A nanobody against a bacterial acyl carrier protein

The chemical problem at this site is to cover exposed hydrophobic side chains on a small, acidic protein while accommodating the polar groups among them. The target is a bacterial acyl carrier protein, and the site spans helices and neighboring loops. All structures and binding outcomes here are computed predictions, and none comes from an assay.

The target sequence is MDSKLQKIFAETIGISIDKIADDLKYSSIPEWDSITHMTLIAVIEQEFDIMIDAEDVIDMNSFAKAKEIVAKYMD

The starting nanobody, our first running best, is QVQLAETGGGLVQPGGARTLSCAASESDFSLYVYGWYRQAPGKPRELVAEIDLFDITTYGDSLKGRFTISRDNAANTVNLQMNNLAPEDTALYYCNAKVVRGFRLHEYWGQGTQVTVSS

Folding the sequences together gives this model.
Amino acid sequence: MDSKLQKIFAETIGISIDKIADDLKYSSIPEWDSITHMTLIAVIEQEFDIMIDAEDVIDMNSFAKAKEIVAKYMD
Amino acid sequence: QVQLAETGGGLVQPGGARTLSCAASESDFSLYVYGWYRQAPGKPRELVAEIDLFDITTYGDSLKGRFTISRDNAANTVNLQMNNLAPEDTALYYCNAKVVRGFRLHEYWGQGTQVTVSS
């Protein structure tokens, strides 16, 4: 789960996978902006076959938080 | 579909202040990026301010410090506070909303509200 999510972040945001760490935060790098965030949600939903609630979309402001949120939707 | 309705325009004295409001008719209001743009006669449309899903704001280069964008999720409105207005701020001001759906960017515009700064 975590490595799959890390790969999705790296590919969607367009940065080296080594930079996808727990302390990576929305808007801390120019590559993770609002349009990319919306795209990131769409890719996550597709790859994990889940539907993320609006509250969780706006709460996903770091990679650490992304791992927490996606785990909520997994059995 | 989002429908956007701007209010608050009109005539204002130089040095004055004005708040523009944009009402959005959409149930997932918080999932959009909202912005204010303006267009003066004979000039291209330019970014005034933008507020994203995380309430991070961006301002046009010439407008920073005088204008403040905010949103009220309870009222489904996006507001632009304009201070120390000058004749060069005379323009038609547009509300804008952006969302990505189906991996495509969708953009919506209001009809605009006129702000005129004159003595």
């Amino acid at each position: 789960m975590d490595s799959k999510l890390q790969k999705i972040f790296a590919e969607t945001i367009g940065i080296s996978i080594d930079k996808i760490a727990d302390d990576l935060k929305y808007s801390s790098i120019p590559e993770w902006d609002s349009i990319t965030h919306m795209t990131l949600i769409a890719v996550i939903e597709q790859e994990f076959d889940i539907m993320i609630d609006a509250e969780d979309v706006i709460d996903m402001n770091s990679f650490a938080k992304a791992k927490e949120i996606v785990a909520k939707y997994m059995d | 579909q989002v429908q956007l309705a701007e209010t608050g325009g009109g005539l204002v004295q130089p040095g004055g202040a004005r708040t523009l409001s944009c009402a959005a008719s959409e149930s997932d209001f918080s999932l959009y990026v909202y912005g204010w743009y303006r267009q003066a006669p004979g000039k291209p449309r330019e970014l005034v301010a933008e507020i994203d899903l995380f309430d991070i704001t961006t301002y046009g280069d010439s407008l920073k410090g005088r204008f403040t964008i905010s949103r009220d999720n309870a009222a489904n409105t996006v507001n632009l506070q304009m201070n120390n207005l000058a004749p060069e701020d005379t323009a038609l001001y547009y509300c804008n909303a952006k969302v990505v759906r189906g991996f495509r960017l969708h953009e919506y515009w209001g009809q605009g509200t006129q702000v005129t700064v004159s003595s």

Numbering runs sequentially along each chain rather than by an antibody scheme. Every mutation is in the binder.

We first evaluate aspartate 52 to isoleucine with leucine 53 to glutamate. This binder is predicted to bind far more weakly than the running best. In the starting CDR2, Asp52 hydrogen-bonds to target Tyr26, and Leu53 rests on target Met38 and Ile58. The variant cannot be placed reliably, but losing a hydrogen bond and putting charge against hydrophobic residues could both be costly.

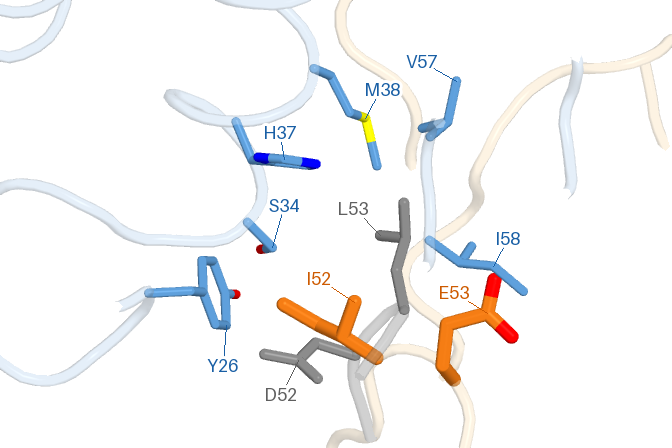
Positions 52 and 53 mutated to isoleucine and glutamate, overlaid on the earlier pose near target Tyr26, Met38 and Ile58, with old side chains gray, new ones orange and target residues blue. The close-ups each come from a single predicted structure, whose polar contacts are dashed; only those that persist from model to model count as bonds in the text.

For the binder carrying aspartate 52 to asparagine and phenylalanine 103 to proline, predicted association is heavily disfavored. Phe103, in CDR3, lies against target Ala42, Val43 and Gln46. No dependable pose emerges; proline presumably covers less of that helix and constrains the loop.

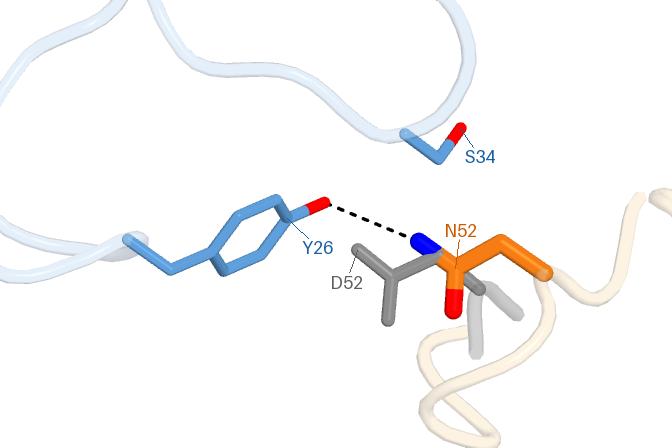
Aspartate 52 to asparagine, near target Tyr26 and Ser34.

With aspartate 52 to tyrosine, leucine 53 to valine and phenylalanine 103 to methionine, the modelled complex weakens sharply. Its geometry is uncertain, and with contacts to target Tyr26, Met38 and Val43 all at stake, I cannot apportion the blame.

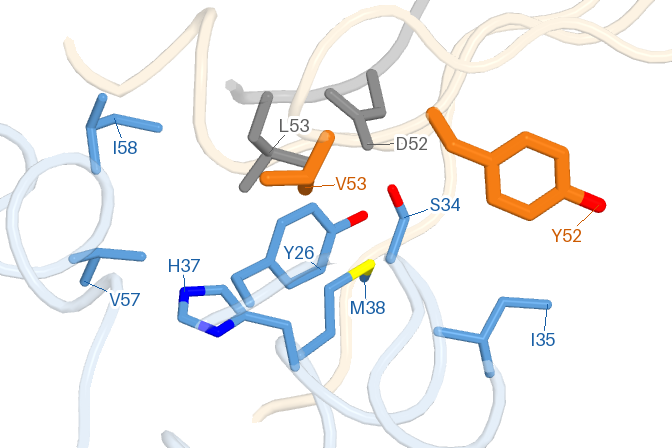
Aspartate 52 to tyrosine and leucine 53 to valine, near target Tyr26, Met38 and Ile58.

Next come serine 30 to glycine, leucine 31 to phenylalanine and leucine 53 to phenylalanine. Predicted binding is weaker. In CDR1, Ser30 grazes target Ile58, and Leu31 meets target Ala54 and Val57. The new pose is unresolved, though rings may fit poorly where the leucines sit.

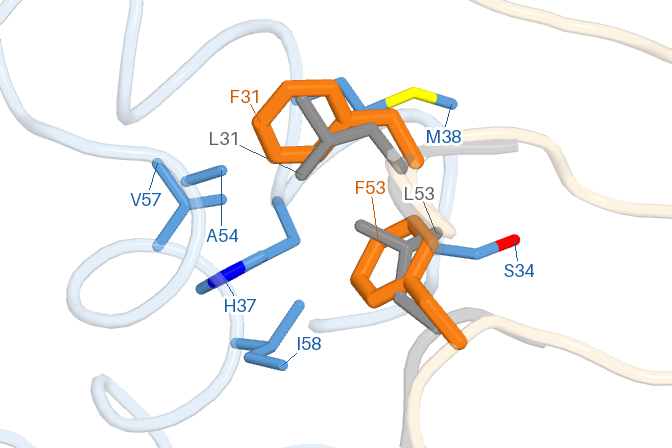
Leucines 31 and 53 to phenylalanine, near target Met38, Ala54, Val57 and Ile58.

For leucine 53 to isoleucine with phenylalanine 54 to valine, computed association is strongly disfavored. Phe54 nestles among target Tyr26, His37, Ile58, Met60 and Asn61. Without a trustworthy pose, I can only suggest that valine is too short to fill that space.

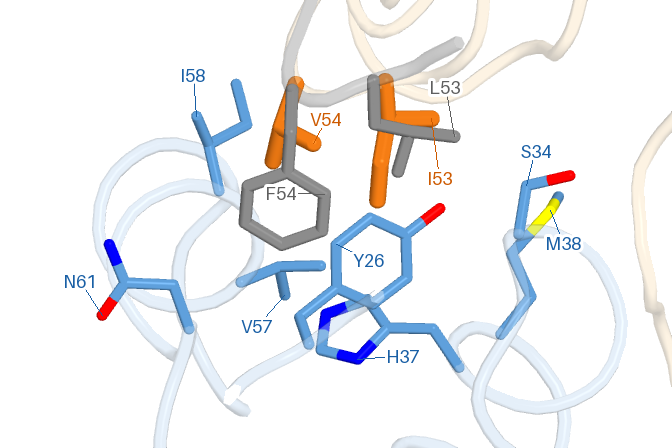
Leucine 53 to isoleucine and phenylalanine 54 to valine, near target Tyr26, His37 and Ile58.

With leucine 53 to phenylalanine and isoleucine 56 to tryptophan, the predicted complex weakens. Ile56 leans on target Tyr26. Both replacements add bulk that may crowd CDR2, but the model settles on no clear arrangement.

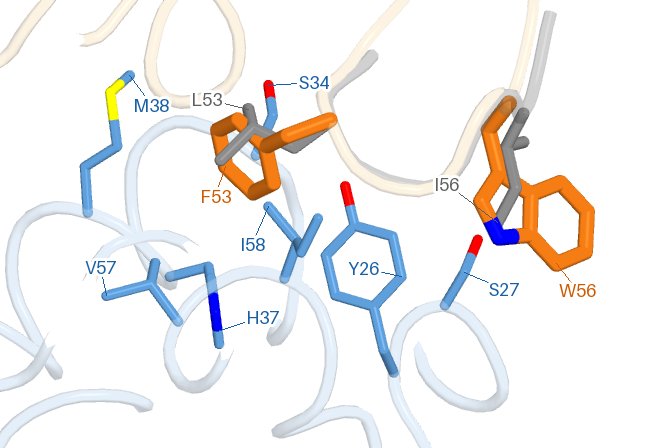
Leucine 53 to phenylalanine and isoleucine 56 to tryptophan, near target Tyr26 and Met38.

We then evaluate aspartate 52 to phenylalanine, valine 100 to threonine and leucine 105 to tyrosine. This binder is expected to bind much more weakly. Val100 contacts target Met38, while Leu105 only brushes target Ile35. The pose is undetermined, but phenylalanine cannot keep the aspartate's hydrogen bond, and threonine makes a hydrophobic contact more polar.

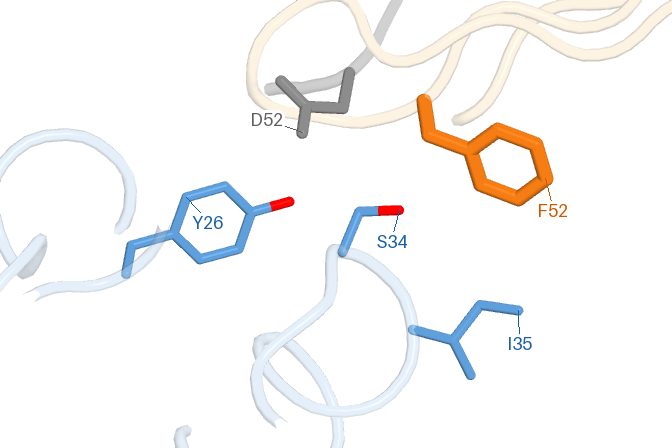
Aspartate 52 to phenylalanine, near target Tyr26, Ser34 and Ile35.

For serine 30 to leucine, phenylalanine 54 to tyrosine and isoleucine 56 to tyrosine, modelled association is disfavored. All are enlargements beside target Ile58 or Tyr26, so crowding is plausible, though no reliable structure confirms it.

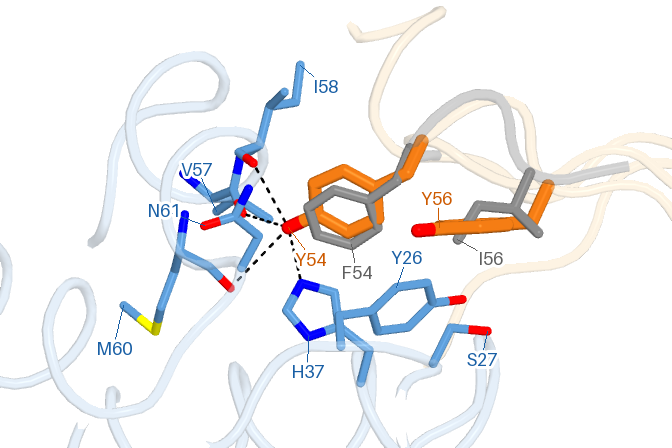
Phenylalanine 54 and isoleucine 56 to tyrosine, near target Tyr26, His37 and Ile58.

Owing to valine 33 to asparagine and lysine 98 to tyrosine, the predicted complex strengthens, and this becomes the running best. Binder residue 33 trades contact with target Met38 for a hydrogen bond to target Ser34. Where Lys98 skimmed target Met38, Tyr98 lies against target Ile35. Leu53 exchanges target Ile58 for Ser34, and Phe103 gains target Thr39. Pairing an amide with a hydroxyl and a ring with a hydrophobe makes sense, though either mutation could supply the gain.

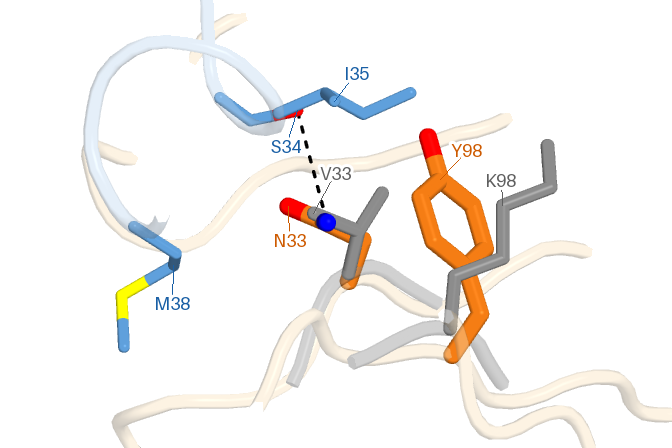
Valine 33 to asparagine and lysine 98 to tyrosine, near target Ser34, Ile35 and Met38.

On that background we evaluate leucine 53 to asparagine with phenylalanine 103 to tyrosine. Predicted binding is far weaker. Yet Asn53 hydrogen-bonds to target Ser34 and touches Ile58, while Tyr103 keeps the ring's contacts and hydrogen-bonds to target Gln46. These contacts do not explain the loss; perhaps the bonds fail to repay the cost of stripping water from polar groups.

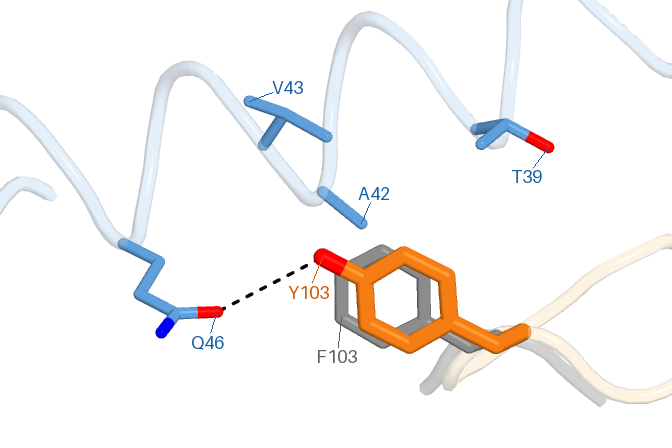
Phenylalanine 103 to tyrosine, near target Thr39, Ala42, Val43 and Gln46.

For serine 30 to arginine, phenylalanine 54 to leucine and aspartate 55 to glycine, predicted association is favored, and all three carry forward. Leu54 retains the ring's contacts with target Tyr26, His37, Ile58 and Asn61. Arg30 lightly reaches target Ala54, Glu55 and Ile58, while binder position 55 makes no lasting contact in either form. Leu53 recovers target Met38, and Ile56 gains target Ser27. The more positive charge may suit this acidic target, and CDR2 may seat better.

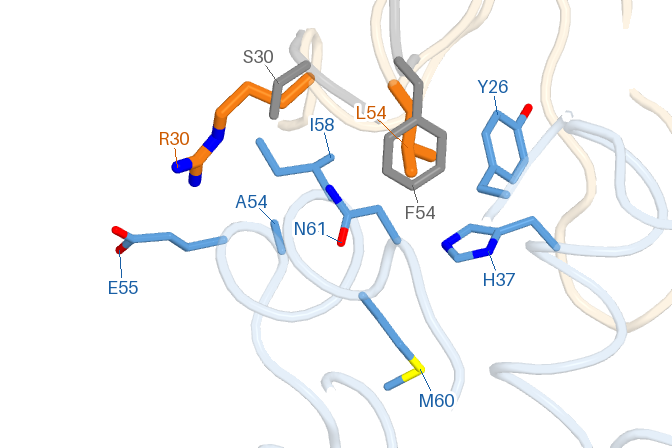
Serine 30 to arginine and phenylalanine 54 to leucine, near target Tyr26, His37, Glu55 and Ile58.

With leucine 54 to phenylalanine, isoleucine 56 to valine and tyrosine 98 to serine, the computed complex weakens. The restored ring adds target Met60, but Val56 loses target Ser27, Ser98 gives up light contact with target Ser34 and Ile35, and Leu53 leaves target Met38. Thinner packing overall probably outweighs the addition.

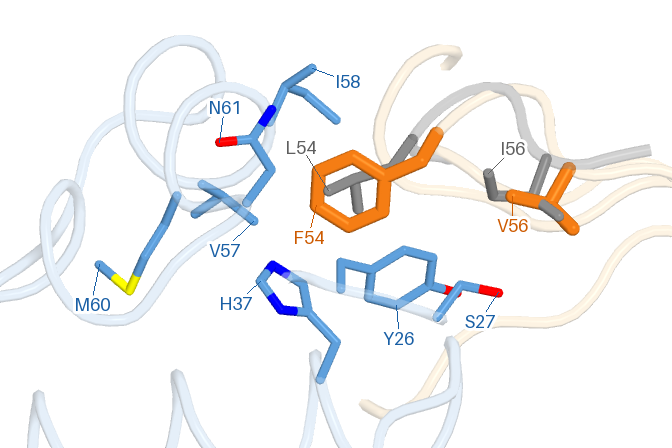
Leucine 54 to phenylalanine and isoleucine 56 to valine, near target Tyr26, Ser27 and Met60.

We next evaluate asparagine 33 to isoleucine with leucine 54 to phenylalanine. This binder is predicted to bind much more weakly. Ile33 touches target Ser34 without the hydrogen bond, and Phe54 misses target Asn61. Leu31 and Phe103 gain contacts, but Asp52, Leu53 and Ile56 lose packing against target Tyr26, Met38 and Ser27 respectively, suggesting that CDR2 sits less snugly.

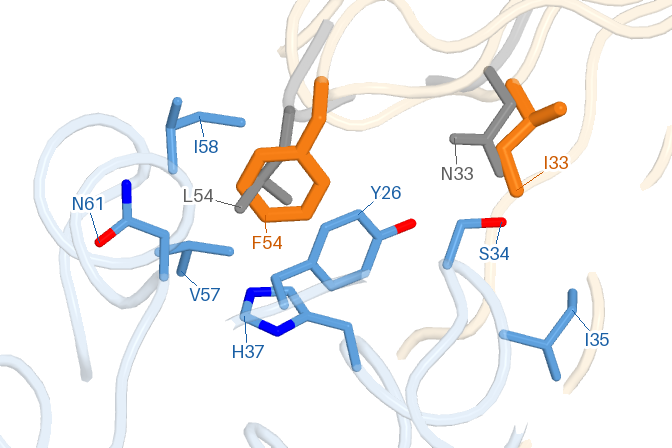
Asparagine 33 to isoleucine and leucine 54 to phenylalanine, near target Tyr26, Ser34 and Asn61.

For valine 99 to leucine, glycine 102 to aspartate and histidine 106 to tyrosine, modelled association is favored, giving a new running best. The contacts do not account for this. None of these CDR3 positions steadily touched the target before; now Asp102 sits near the like charge of target Glu45, and Asn33 loses its hydrogen bond. An effect on loop conformation is possible.

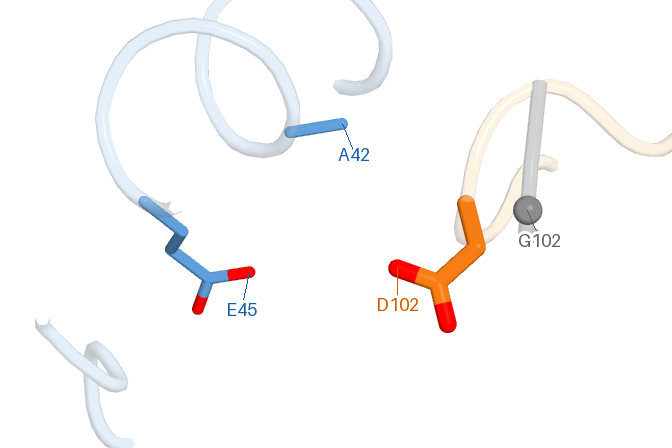
Glycine 102 to aspartate, near target Ala42 and Glu45.

With aspartate 52 and isoleucine 56 both changed to phenylalanine, the predicted complex weakens greatly. In the running best both touch target Tyr26, with Asp52 also against target Ser34 and Ile56 against Ser27. No convincing pose results; the rings may crowd these neighbors, besides removing the hydrogen bond.

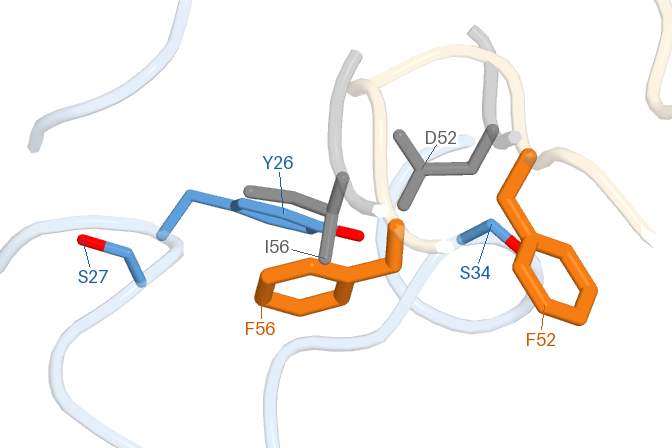
Aspartate 52 and isoleucine 56 to phenylalanine, near target Tyr26, Ser27 and Ser34.

We evaluate aspartate 52 to asparagine, leucine 54 to isoleucine and isoleucine 56 to valine. Predicted binding is far weaker, with no well-defined pose. Each mutation is conservative, but all alter partners of target Tyr26, suggesting that exact shape or charge matters there.

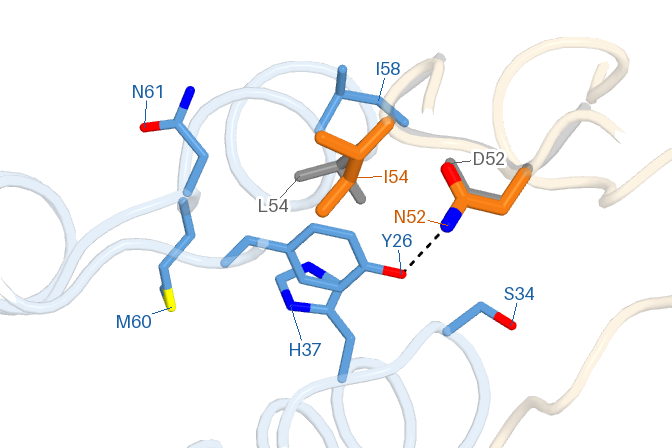
Aspartate 52 to asparagine and leucine 54 to isoleucine, near target Tyr26, His37 and Ile58.

The best design overall comes from step fourteen and combines Arg30, Asn33, Leu54, Gly55, Tyr98, Leu99, Asp102 and Tyr106. It is predicted to bind far better than the start, with moderate confidence in its interface.

Its sequence is QVQLAETGGGLVQPGGARTLSCAASESDFRLYNYGWYRQAPGKPRELVAEIDLLGITTYGDSLKGRFTISRDNAANTVNLQMNNLAPEDTALYYCNAYLVRDFRLYEYWGQGTQVTVSS

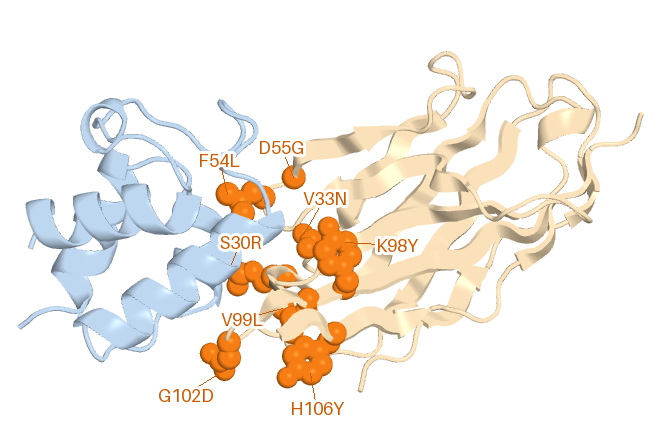
The final complex, with the target pale blue, the binder pale orange and side chains differing from the start as orange spheres.

The predictions favor a mostly hydrophobic binder surface with a polar anchor, Asp52, hydrogen-bonded to target Tyr26. Every variant replacing that aspartate fares far worse, although mutations always come in groups, so individual preferences remain inferences. Around it, medium aliphatic side chains are favored: Leu53 against target Ser34 and Met38, Leu54 among target Tyr26, His37, Ile58 and Asn61, and Ile56 against target Tyr26 and Ser27.

Beyond CDR2, the favored design sets Leu31 on target Ala54 and Val57, Val100 on target Ile35 and Met38, the Phe103 ring on target Thr39, Ala42 and Val43, and a positive Arg30 beside target Glu55. The predictions discourage aromatic bulk at binder positions 52, 53 and 56, beta-branching at 53 and 54, and trading hydrophobic side chains at 53 and 103 for polar ones, even when new hydrogen bonds appear.